# Designing a minibinder against a putative PIN family toxin

The target is a putative toxin-antitoxin system toxin component of the PIN family, from Opitutae, possibly a single domain of it.

Target sequence: MLIFDTNIWVSYSMIPNSRVATLVDELIEIESYAMSEMSFSELNDVMMRPKFNKYFSYEKRKSVLNKIAAKAKWFTPTETIHDCRDPKDNKFLELAAASRADFLITGDDDLLVLHPFRQTHILTLSAFAEQHLSK

Starting binder sequence: MLTLEKAIKAIKEYDPEADIVVKDYEDQEGNERVVLVIFFSNRAFGIANFRLFKDGTLKLMTVAKYEGLREILKKAQ

Structure prediction before any mutation:
Amino acid sequence: MLIFDTNIWVSYSMIPNSRVATLVDELIEIESYAMSEMSFSELNDVMMRPKFNKYFSYEKRKSVLNKIAAKAKWFTPTETIHDCRDPKDNKFLELAAASRADFLITGDDDLLVLHPFRQTHILTLSAFAEQHLSK
Amino acid sequence: MLTLEKAIKAIKEYDPEADIVVKDYEDQEGNERVVLVIFFSNRAFGIANFRLFKDGTLKLMTVAKYEGLREILKKAQ
């Protein structure tokens, strides 16, 4: 069970054929990933920012969000977690607790410093690829 | 009584071009069935969280983002 932070989903969605997009595509074909109402709401809020209008149409962004939501395993966290310096990022730890995720994949130093969170390993996408994918 | 069919119908009457994603799962404690109805339109985005009862009826628990979804769903009951 994987968790990707919002920035990884945005990079995946906005830069097709990038290294990030290739790695995420490979991962979601072989592993499940978790979502909550809070993590998905943040992804939608970021993806729908007007600055992205010139790169992708509203319909394209809606289509990508629909596909991400449909393939996800959904969880409703019941624990409140306060470990992260940036309070808005605690939702990923709450999701990790609810889903019992093996990995939280993020570039956010405020999350990375909390590794490990219970059974969840917190690492970058590049570190995950190096450690867990074919070399 | 609200069912998933009625909820989807009410949303489609509000916006016939809306995309709807439905997820059905157990809560973190494994005690209750949750149904999420995720609504995407050119006018709004919203998430309705329902408790699913064994008879197939839904009870609306929360609405996120587009609060008008609450009124849409009340009319479907």
């Amino acid at each position: 069970m994987l968790i990707f932070d919002t920035n990884i989903w945005v990079s995946y969605s906005m830069i097709p054929n990038s290294r990030v997009a290739t790695l995420v595509d490979e991962l979601i074909e072989i592993e499940s990933y978790a979502m909550s109402e809070m993590s998905f709401s943040e992804l939608n809020d970021v993806m729908m920012r007007p600055k992205f209008n010139k790169y992708f149409s509203y319909e394209k962004r809606k289509s990508v969000l629909n596909k991400i939501a449909a393939k996800a395993k959904w969880f409703t966290p019941t624990e409140t977690i306060h470990d992260c310096r940036d309070p808005k990022d605690n939702k990923f730890l709450e999701l990790a607790a609810a889903s019992r995720a093996d990995f939280l994949i993020t570039g956010d130093d405020d999350l990375l410093v909390l590794h490990p969170f219970r059974q969840t390993h917190i690492l970058t996408l590049s570190a995950f690829a190096e450690q867990h994918l074919s070399k | 009584m609200l069912t998933l069919e009625k909820a989807i119908k009410a949303i489609k009457e509000y916006d016939p071009e809306a995309d709807i994603v439905v997820k059905d799962y157990e809560d973190q404690e494994g005690n209750e069935r949750v149904v999420l109805v995720i609504f995407f339109s050119n006018r709004a985005f919203g998430i309705a969280n329902f408790r699913l009862f064994k008879d197939g009826t839904l009870k609306l628990m929360t609405v996120a983002k587009y609060e008008g979804l609450r009124e849409i769903l009340k009319k479907a009951q």

Every structure and binding effect described here is a computed prediction, and none has been measured.

Variant 1. The interaction made by the binder's Asp19→Glu/Val35→Leu variant is predicted to gain strength over the starting design, our first baseline. Glu19 keeps the salt bridge to target Lys62 and adds packing against it, despite lying near the like-charged target Glu59. Leu35 reaches target Glu37 and Trp74, where valine had no steady contact. Binder Val37 and Phe39 also gain contacts while Leu36 and Ile38 lose theirs, suggesting that the second strand has shifted. Neither edit can be credited alone, and both carry forward.

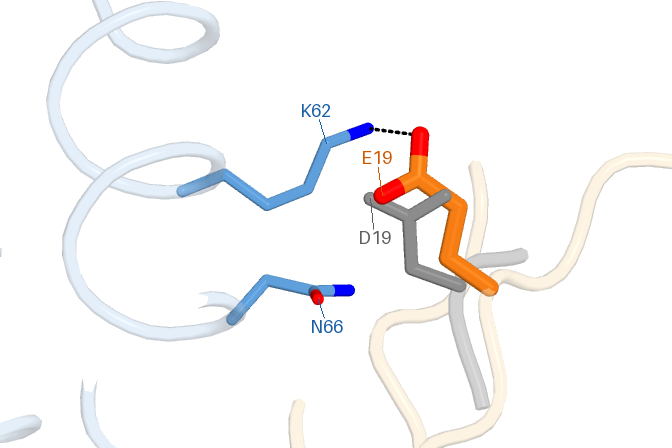
Asp19→Glu beside target Lys62 and Asn66, with the old side chain gray, the new one orange and target residues blue. Throughout, dashed lines are the polar contacts of just the one model drawn; only those that persist from model to model count as bonds in the text.

Variant 2. As long as Ala64→Arg is included, the binder is expected to outbind the baseline by a wide margin. On the fourth strand, alanine only grazed target Ser41. Arginine lies against target Glu37 and forms a salt bridge with it, so its reach and positive charge probably explain the gain. This edit joins the baseline.

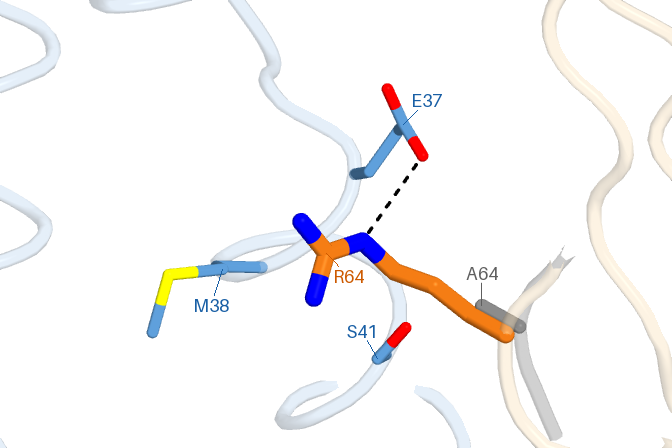
Ala64→Arg with target Glu37, Met38 and Ser41.

Variant 3. Gln28→Glu/Phe39→Trp may render the binder more potent than the baseline, according to the prediction. Trp39 preserves phenylalanine's packing on target Phe40, Lys62, Leu65 and Asn66, and adds a hydrogen bond to target Asn44, something a phenyl ring has no NH to supply. In a loop, Glu28 still bonds to target Thr78 and rests on Ala98, but loses glutamine's bond to the Ala98 backbone. The contacts hint at Trp39 as the source of the gain, though it is not tested alone. Both edits are kept.

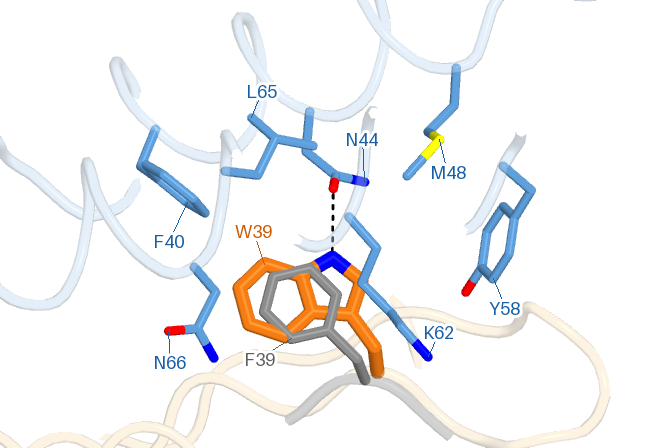
Phe39→Trp among target Phe40, Asn44, Lys62, Leu65 and Asn66.

Variant 4. Val37→Gln/Phe45→Ala leaves the predicted hold on the target much looser than the baseline's. Val37 sat against target Phe40 and Trp74; glutamine gives up Trp74 and hydrogen-bonds to target Asn66. Phe45, on the third strand, covered target Phe40 and Asn44, whereas alanine scarcely reaches Asn44. Binder Glu19 and Val21 also lose packing, while Arg33 and Trp39 gain some. The likely cost is thinner nonpolar cover over the target's aromatic rings. Both edits are dropped.

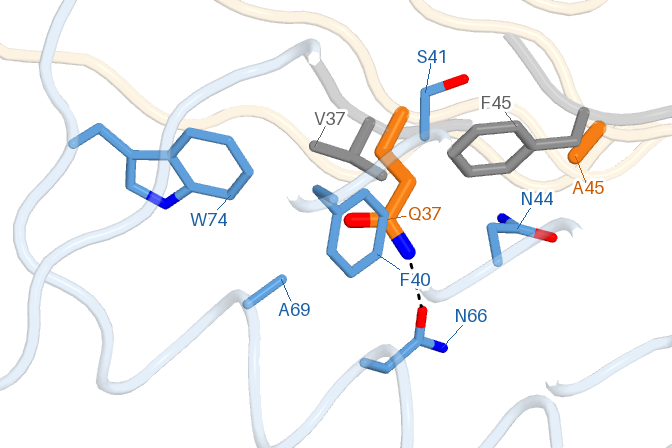
Val37→Gln/Phe45→Ala with target Phe40, Asn44, Asn66 and Trp74.

Variant 5. The modelled interaction of the Leu35→Ile/Phe45→Tyr variant loses a great deal of strength against the baseline. Ile35 retains target Trp74 but not Glu37. Tyr45 hydrogen-bonds to target Asp45 and the Ser41 backbone, but no longer packs on target Phe40. Binder Trp39 gains contacts, while Val21 slips from target Ala69 and Ala70. The added hydrogen bonds apparently do not repay the lost packing, and neither edit is kept.

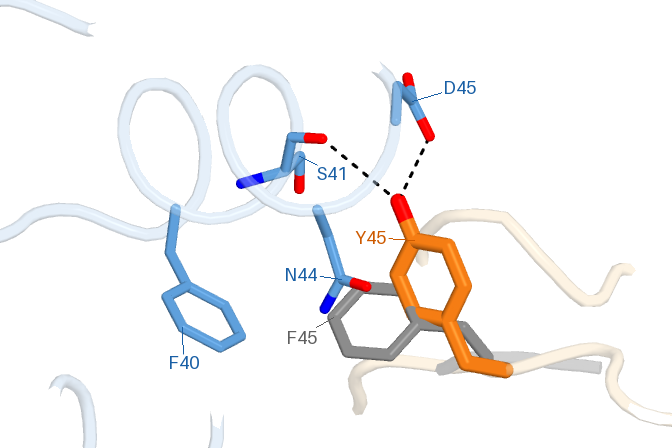
Phe45→Tyr with target Phe40, Ser41, Asn44 and Asp45.

Variant 6. With Lys23→Gln/Tyr25→Asn included, the binder is predicted to underperform the baseline badly. On the first strand, Lys23 bonded to the backbone of target Ala70 and Ala72; glutamine bonds to Ala69 and Ala70 instead and stops packing on Ala70. Asn25 keeps all of tyrosine's partners, target Trp74, Phe75 and Thr76, but offers them less surface. Nearby, binder Glu28 gains a backbone bond to target Glu79 while approaching its like charge. Losing either the lysine's charge or the ring could matter, and the baseline stands.

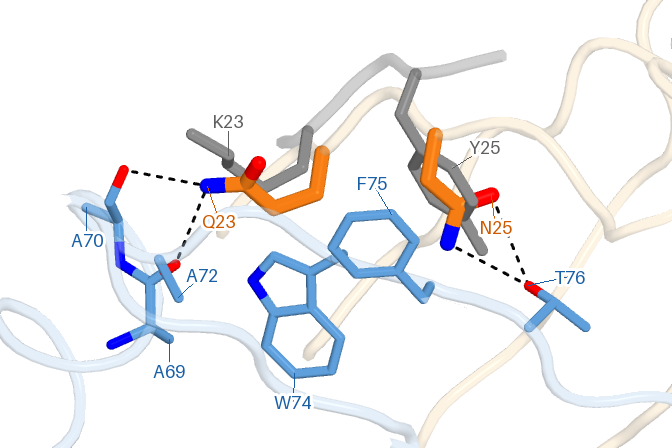
Lys23→Gln/Tyr25→Asn with target Ala69, Ala70, Ala72, Trp74, Phe75 and Thr76.

Variant 7. Ile47→Val may render the binder far less potent than the baseline, the prediction suggests. Both side chains pack on target Glu37 from the third strand, so the contacts do not explain the drop. Valine is one carbon smaller and might fill the space less well, but that is conjecture. Ile47 stays.

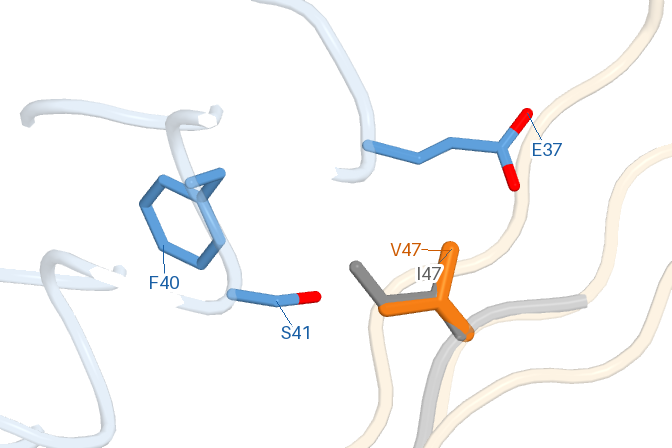
Ile47→Val with target Glu37, Phe40 and Ser41.

Variant 8. Leu35→Ala/Arg43→Leu leaves the computed hold looser than the baseline's. Alanine loses target Glu37 and only brushes Trp74, both of which Leu35 covered. Leu43 packs on target Tyr58 just as arginine did. The visible loss is therefore at position 35, although removing the arginine's charge may contribute. The pair is set aside.

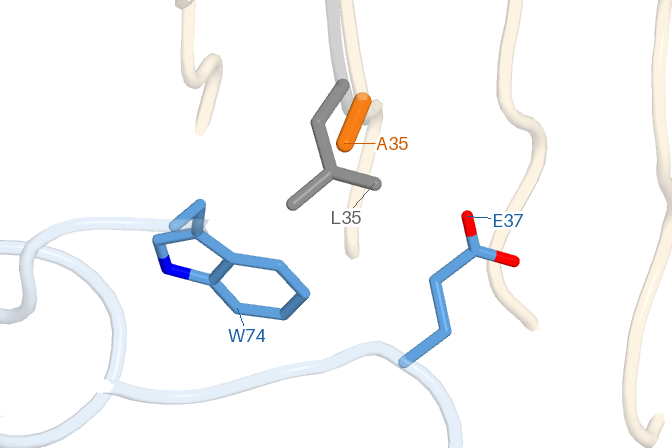
Leu35→Ala with target Glu37 and Trp74.

Variant 9. The interaction made by the Trp39→Asn/Arg64→Ile variant is predicted to be far weaker than the baseline's. Asn39 touches target Lys62 and bonds to Asn66, but abandons Phe40, Leu65 and Asn44. Ile64 still packs on target Glu37 yet cannot form a salt bridge, and binder Lys65 comes off target Ser41. A large buried ring and a charge pair vanish together, so their shares cannot be separated. Neither edit carries forward.

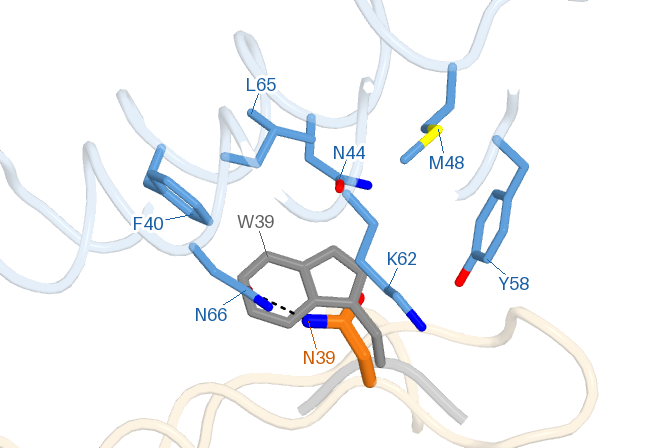
Trp39→Asn among target Phe40, Asn44, Lys62, Leu65 and Asn66.

Variant 10. As long as Arg33→Lys is included, the binder is expected to fall far short of the baseline. Arg33, on the second strand, makes only glancing contact with target Thr76, and lysine makes no steady contact. The charge is unchanged, and so small a difference in contacts does not account for the result. Arg33 is retained.

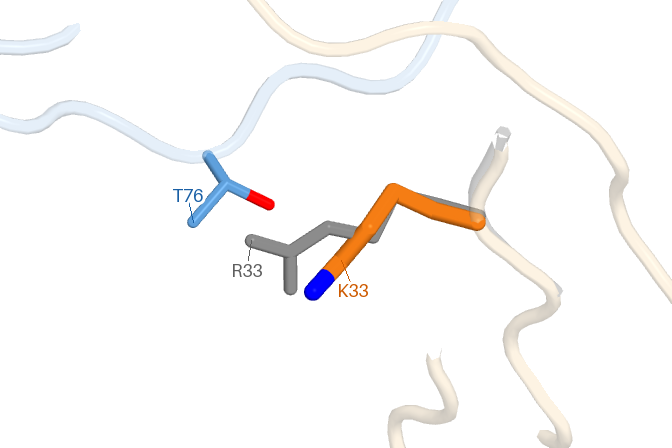
Arg33→Lys near target Thr76.

Variant 11. Glu28→Tyr/Trp39→Arg may render the binder much less potent than the baseline, as modelled. No reliable bound arrangement emerges, so the new contacts are unknown. The edits remove Glu28, which held target Thr78 and Ala98, and the ring that lay against target Phe40 and Leu65. An arginine there could be unwelcome beside target Lys62, but this is speculative. Both edits are discarded.

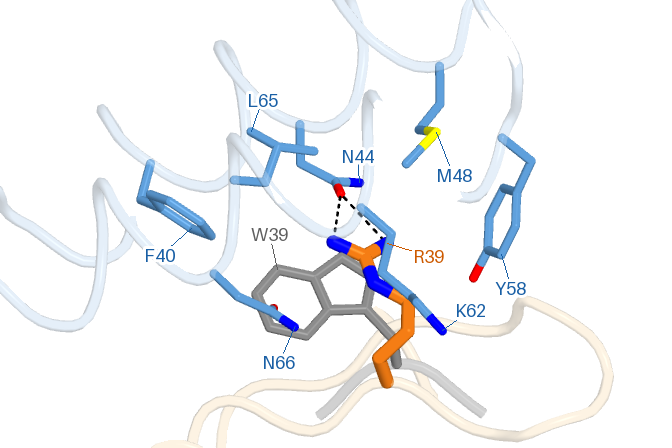
Trp39→Arg with target Phe40, Asn44, Lys62, Leu65 and Asn66.

Variant 12. Glu19→Ala/Arg33→His leaves the predicted hold far looser than the baseline's. Ala19 still touches target Lys62 but forfeits the salt bridge, along with the hydrogen bond that Glu19 makes to target Asn66 in this baseline. His33 has no steady partner. Binder Tyr25 shifts its packing from target Phe75 to Thr76, and Glu28 leaves target Ala98. Since an edit at position 33 was costly by itself, the lost salt bridge need not be the cause. The baseline is unchanged.

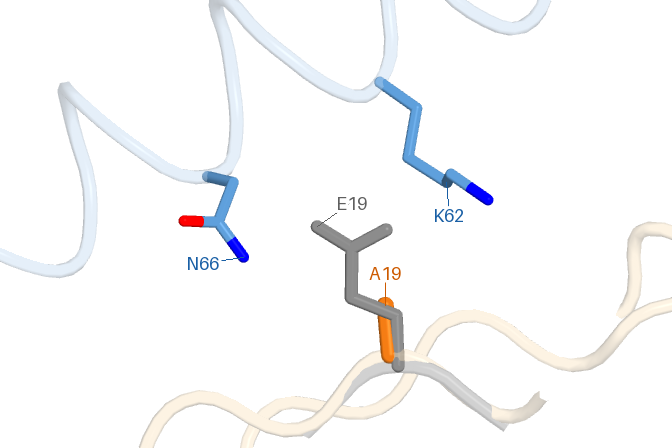
Glu19→Ala with target Lys62 and Asn66.

Variant 13. The computed interaction of the Asn49→His variant loses much strength against the baseline. Histidine keeps asparagine's hydrogen bond and packing with target Glu37 and also reaches target Thr76, but binder Glu28 loses its bond to target Thr78. The bulkier ring may disturb this end of the interface, so an extra contact is not automatically a gain. Asn49 stays.

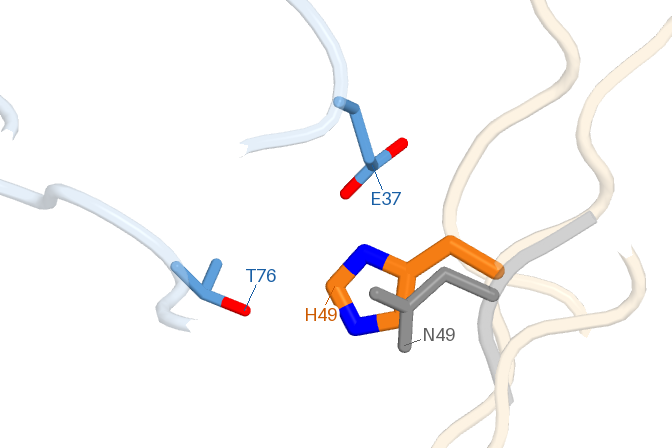
Asn49→His with target Glu37 and Thr76.

Variant 14. With Arg33→Ile/Ile47→Thr included, the binder is predicted to underperform the baseline. Ile33 makes no steady contact. Thr47 replaces packing on target Glu37 with a hydrogen bond, while binder Thr62 loses its own bond to that glutamate, so one polar partner seems merely to replace another. The decline is milder than with either Arg33→Lys or Ile47→Val alone, which the contacts do not clearly explain. Neither edit is adopted.

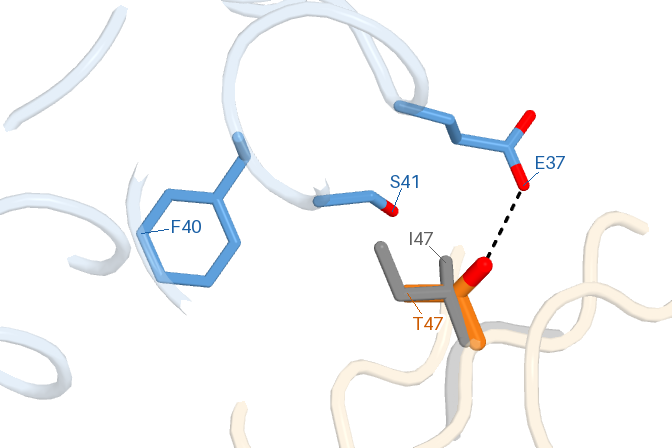
Ile47→Thr with target Glu37, Phe40 and Ser41.

Variant 15. Glu19→Ser/Val21→Leu may leave the binder about as potent as the baseline, by prediction. Ser19 trades the salt bridge to target Lys62 for a hydrogen bond, and Leu21 still covers target Ala69 and Ala70. Both lose target Asn66; binder Lys23 also loses its bond to target Ala72, and Val37 its packing on target Trp74. The salt bridge thus looks dispensable, at least alongside Leu21. With no clear gain, the baseline stays.

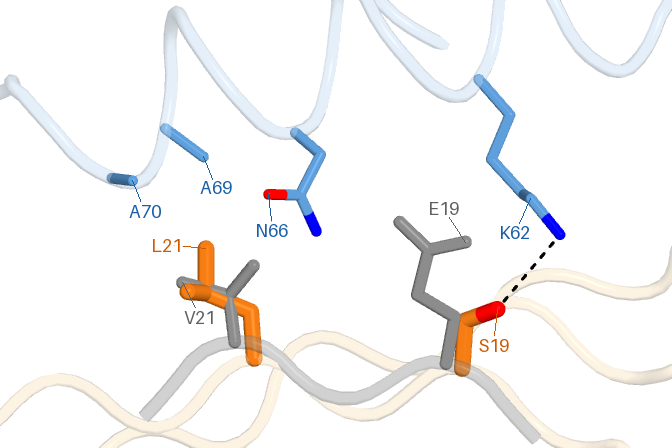
Glu19→Ser/Val21→Leu with target Lys62, Asn66, Ala69 and Ala70.

Variant 16. Arg33→Leu/Arg64→Ala leaves the modelled hold much looser than the baseline's. Leu33 grazes target Thr76 as arginine did. Ala64 touches target Glu37 without a salt bridge, and binder Leu35 and Asn49 stop packing on that glutamate. This reverses the edit of variant 2 and fits the large effect seen there, though position 33 may add to the loss. Both arginines are retained.

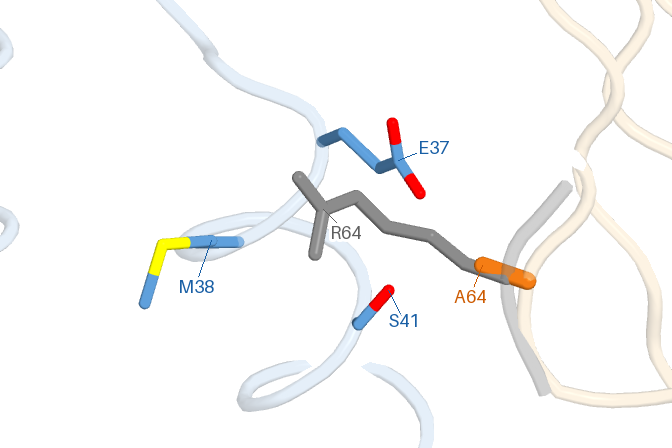
Arg64→Ala with target Glu37, Met38 and Ser41.

Variant 17. The interaction made by the Val21→Ile/Arg64→Thr variant is predicted to lose strength against the baseline. Ile21 keeps target Asn66 but loses Ala69 and Ala70, and binder Lys23 also stops packing on Ala70. Thr64, short and uncharged, hardly reaches target Glu37 or Ser41. The missing salt bridge is again a plausible cause, although the drop is smaller than in the other variants that remove it. The edits are not carried forward.

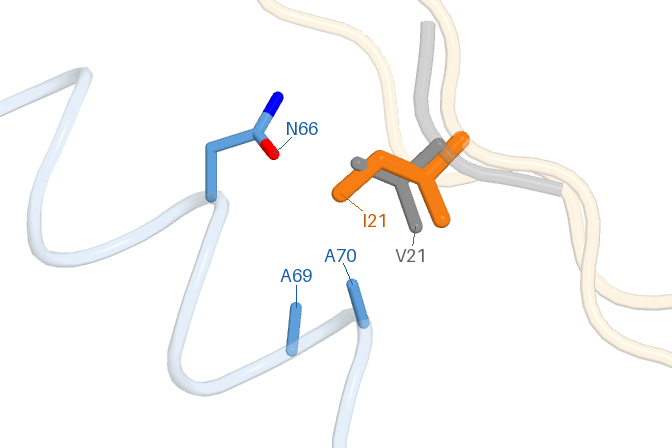
Val21→Ile with target Asn66, Ala69 and Ala70.

Variant 18. As long as Lys23→Glu/Arg43→Gly is included, the binder is expected to trail the baseline by a wide margin. Glu23 still packs on target Ala70 and Trp74, but the backbone bonds to Ala70 and Ala72 disappear, as one would expect when a carboxylate replaces a donor facing carbonyl oxygens. Gly43 has almost no contact with target Tyr58, and glycine can also destabilize a strand. Either edit could be responsible, and both are dropped.

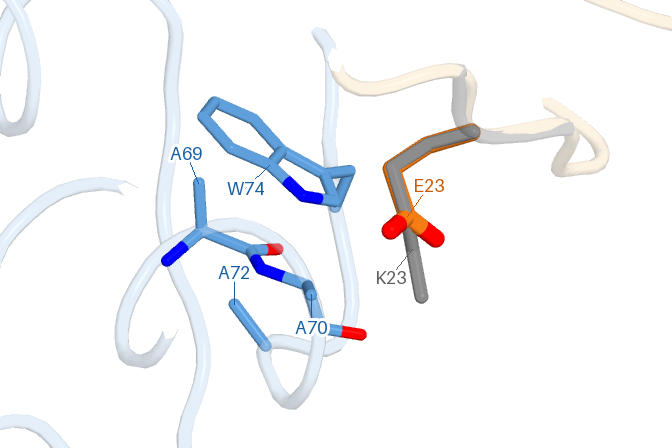
Lys23→Glu with target Ala69, Ala70, Ala72 and Trp74.

The best design overall is variant 3, which carries Asp19→Glu/Gln28→Glu/Val35→Leu/Phe39→Trp/Ala64→Arg. It is predicted to bind far better than the starting design, with a confidently modelled interface.

Final binder sequence: MLTLEKAIKAIKEYDPEAEIVVKDYEDEEGNERVLLVIWFSNRAFGIANFRLFKDGTLKLMTVRKYEGLREILKKAQ

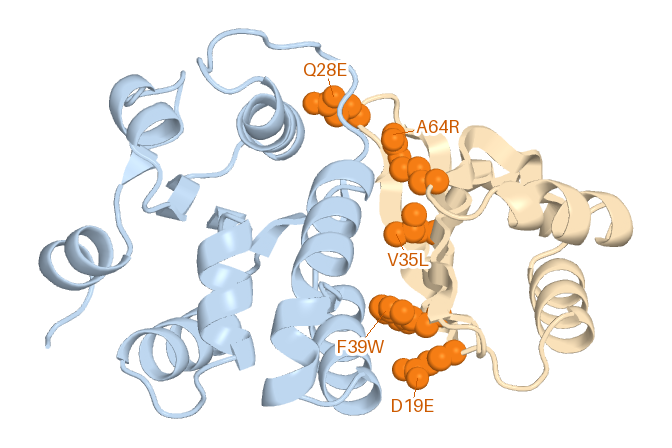
The whole final complex, with the target pale blue, the binder pale orange and the side chains that differ from the start as orange spheres.

Against this target, the predictions most clearly favor a long, positive side chain at binder position 64, where arginine pairs with target Glu37. They also favor keeping binder Ile47 and Asn49 beside that glutamate, since even valine and histidine, respectively, are costly on their own. Arg33 is similarly sensitive, for reasons its contacts do not reveal.

Around target Phe40 and Trp74, the predictions favor nonpolar cover from binder Leu35, Val37, Trp39 and Phe45, with Tyr25 over target Trp74 and Phe75. At binder position 23 they favor lysine, a donor to the target backbone at Ala70 and Ala72. This evidence comes from paired edits, so it is less certain for any one position. Binder Glu28, Arg43, Thr62 and Lys65 complete the interface at target Thr78, Tyr58, Glu37 and Asp45, while binder positions 19 and 21 show some latitude, accepting serine and leucine together.

The predictions argue against shrinking the large packing residues, removing Arg64, placing an acid at position 23, and trading nonpolar contact for extra hydrogen bonds.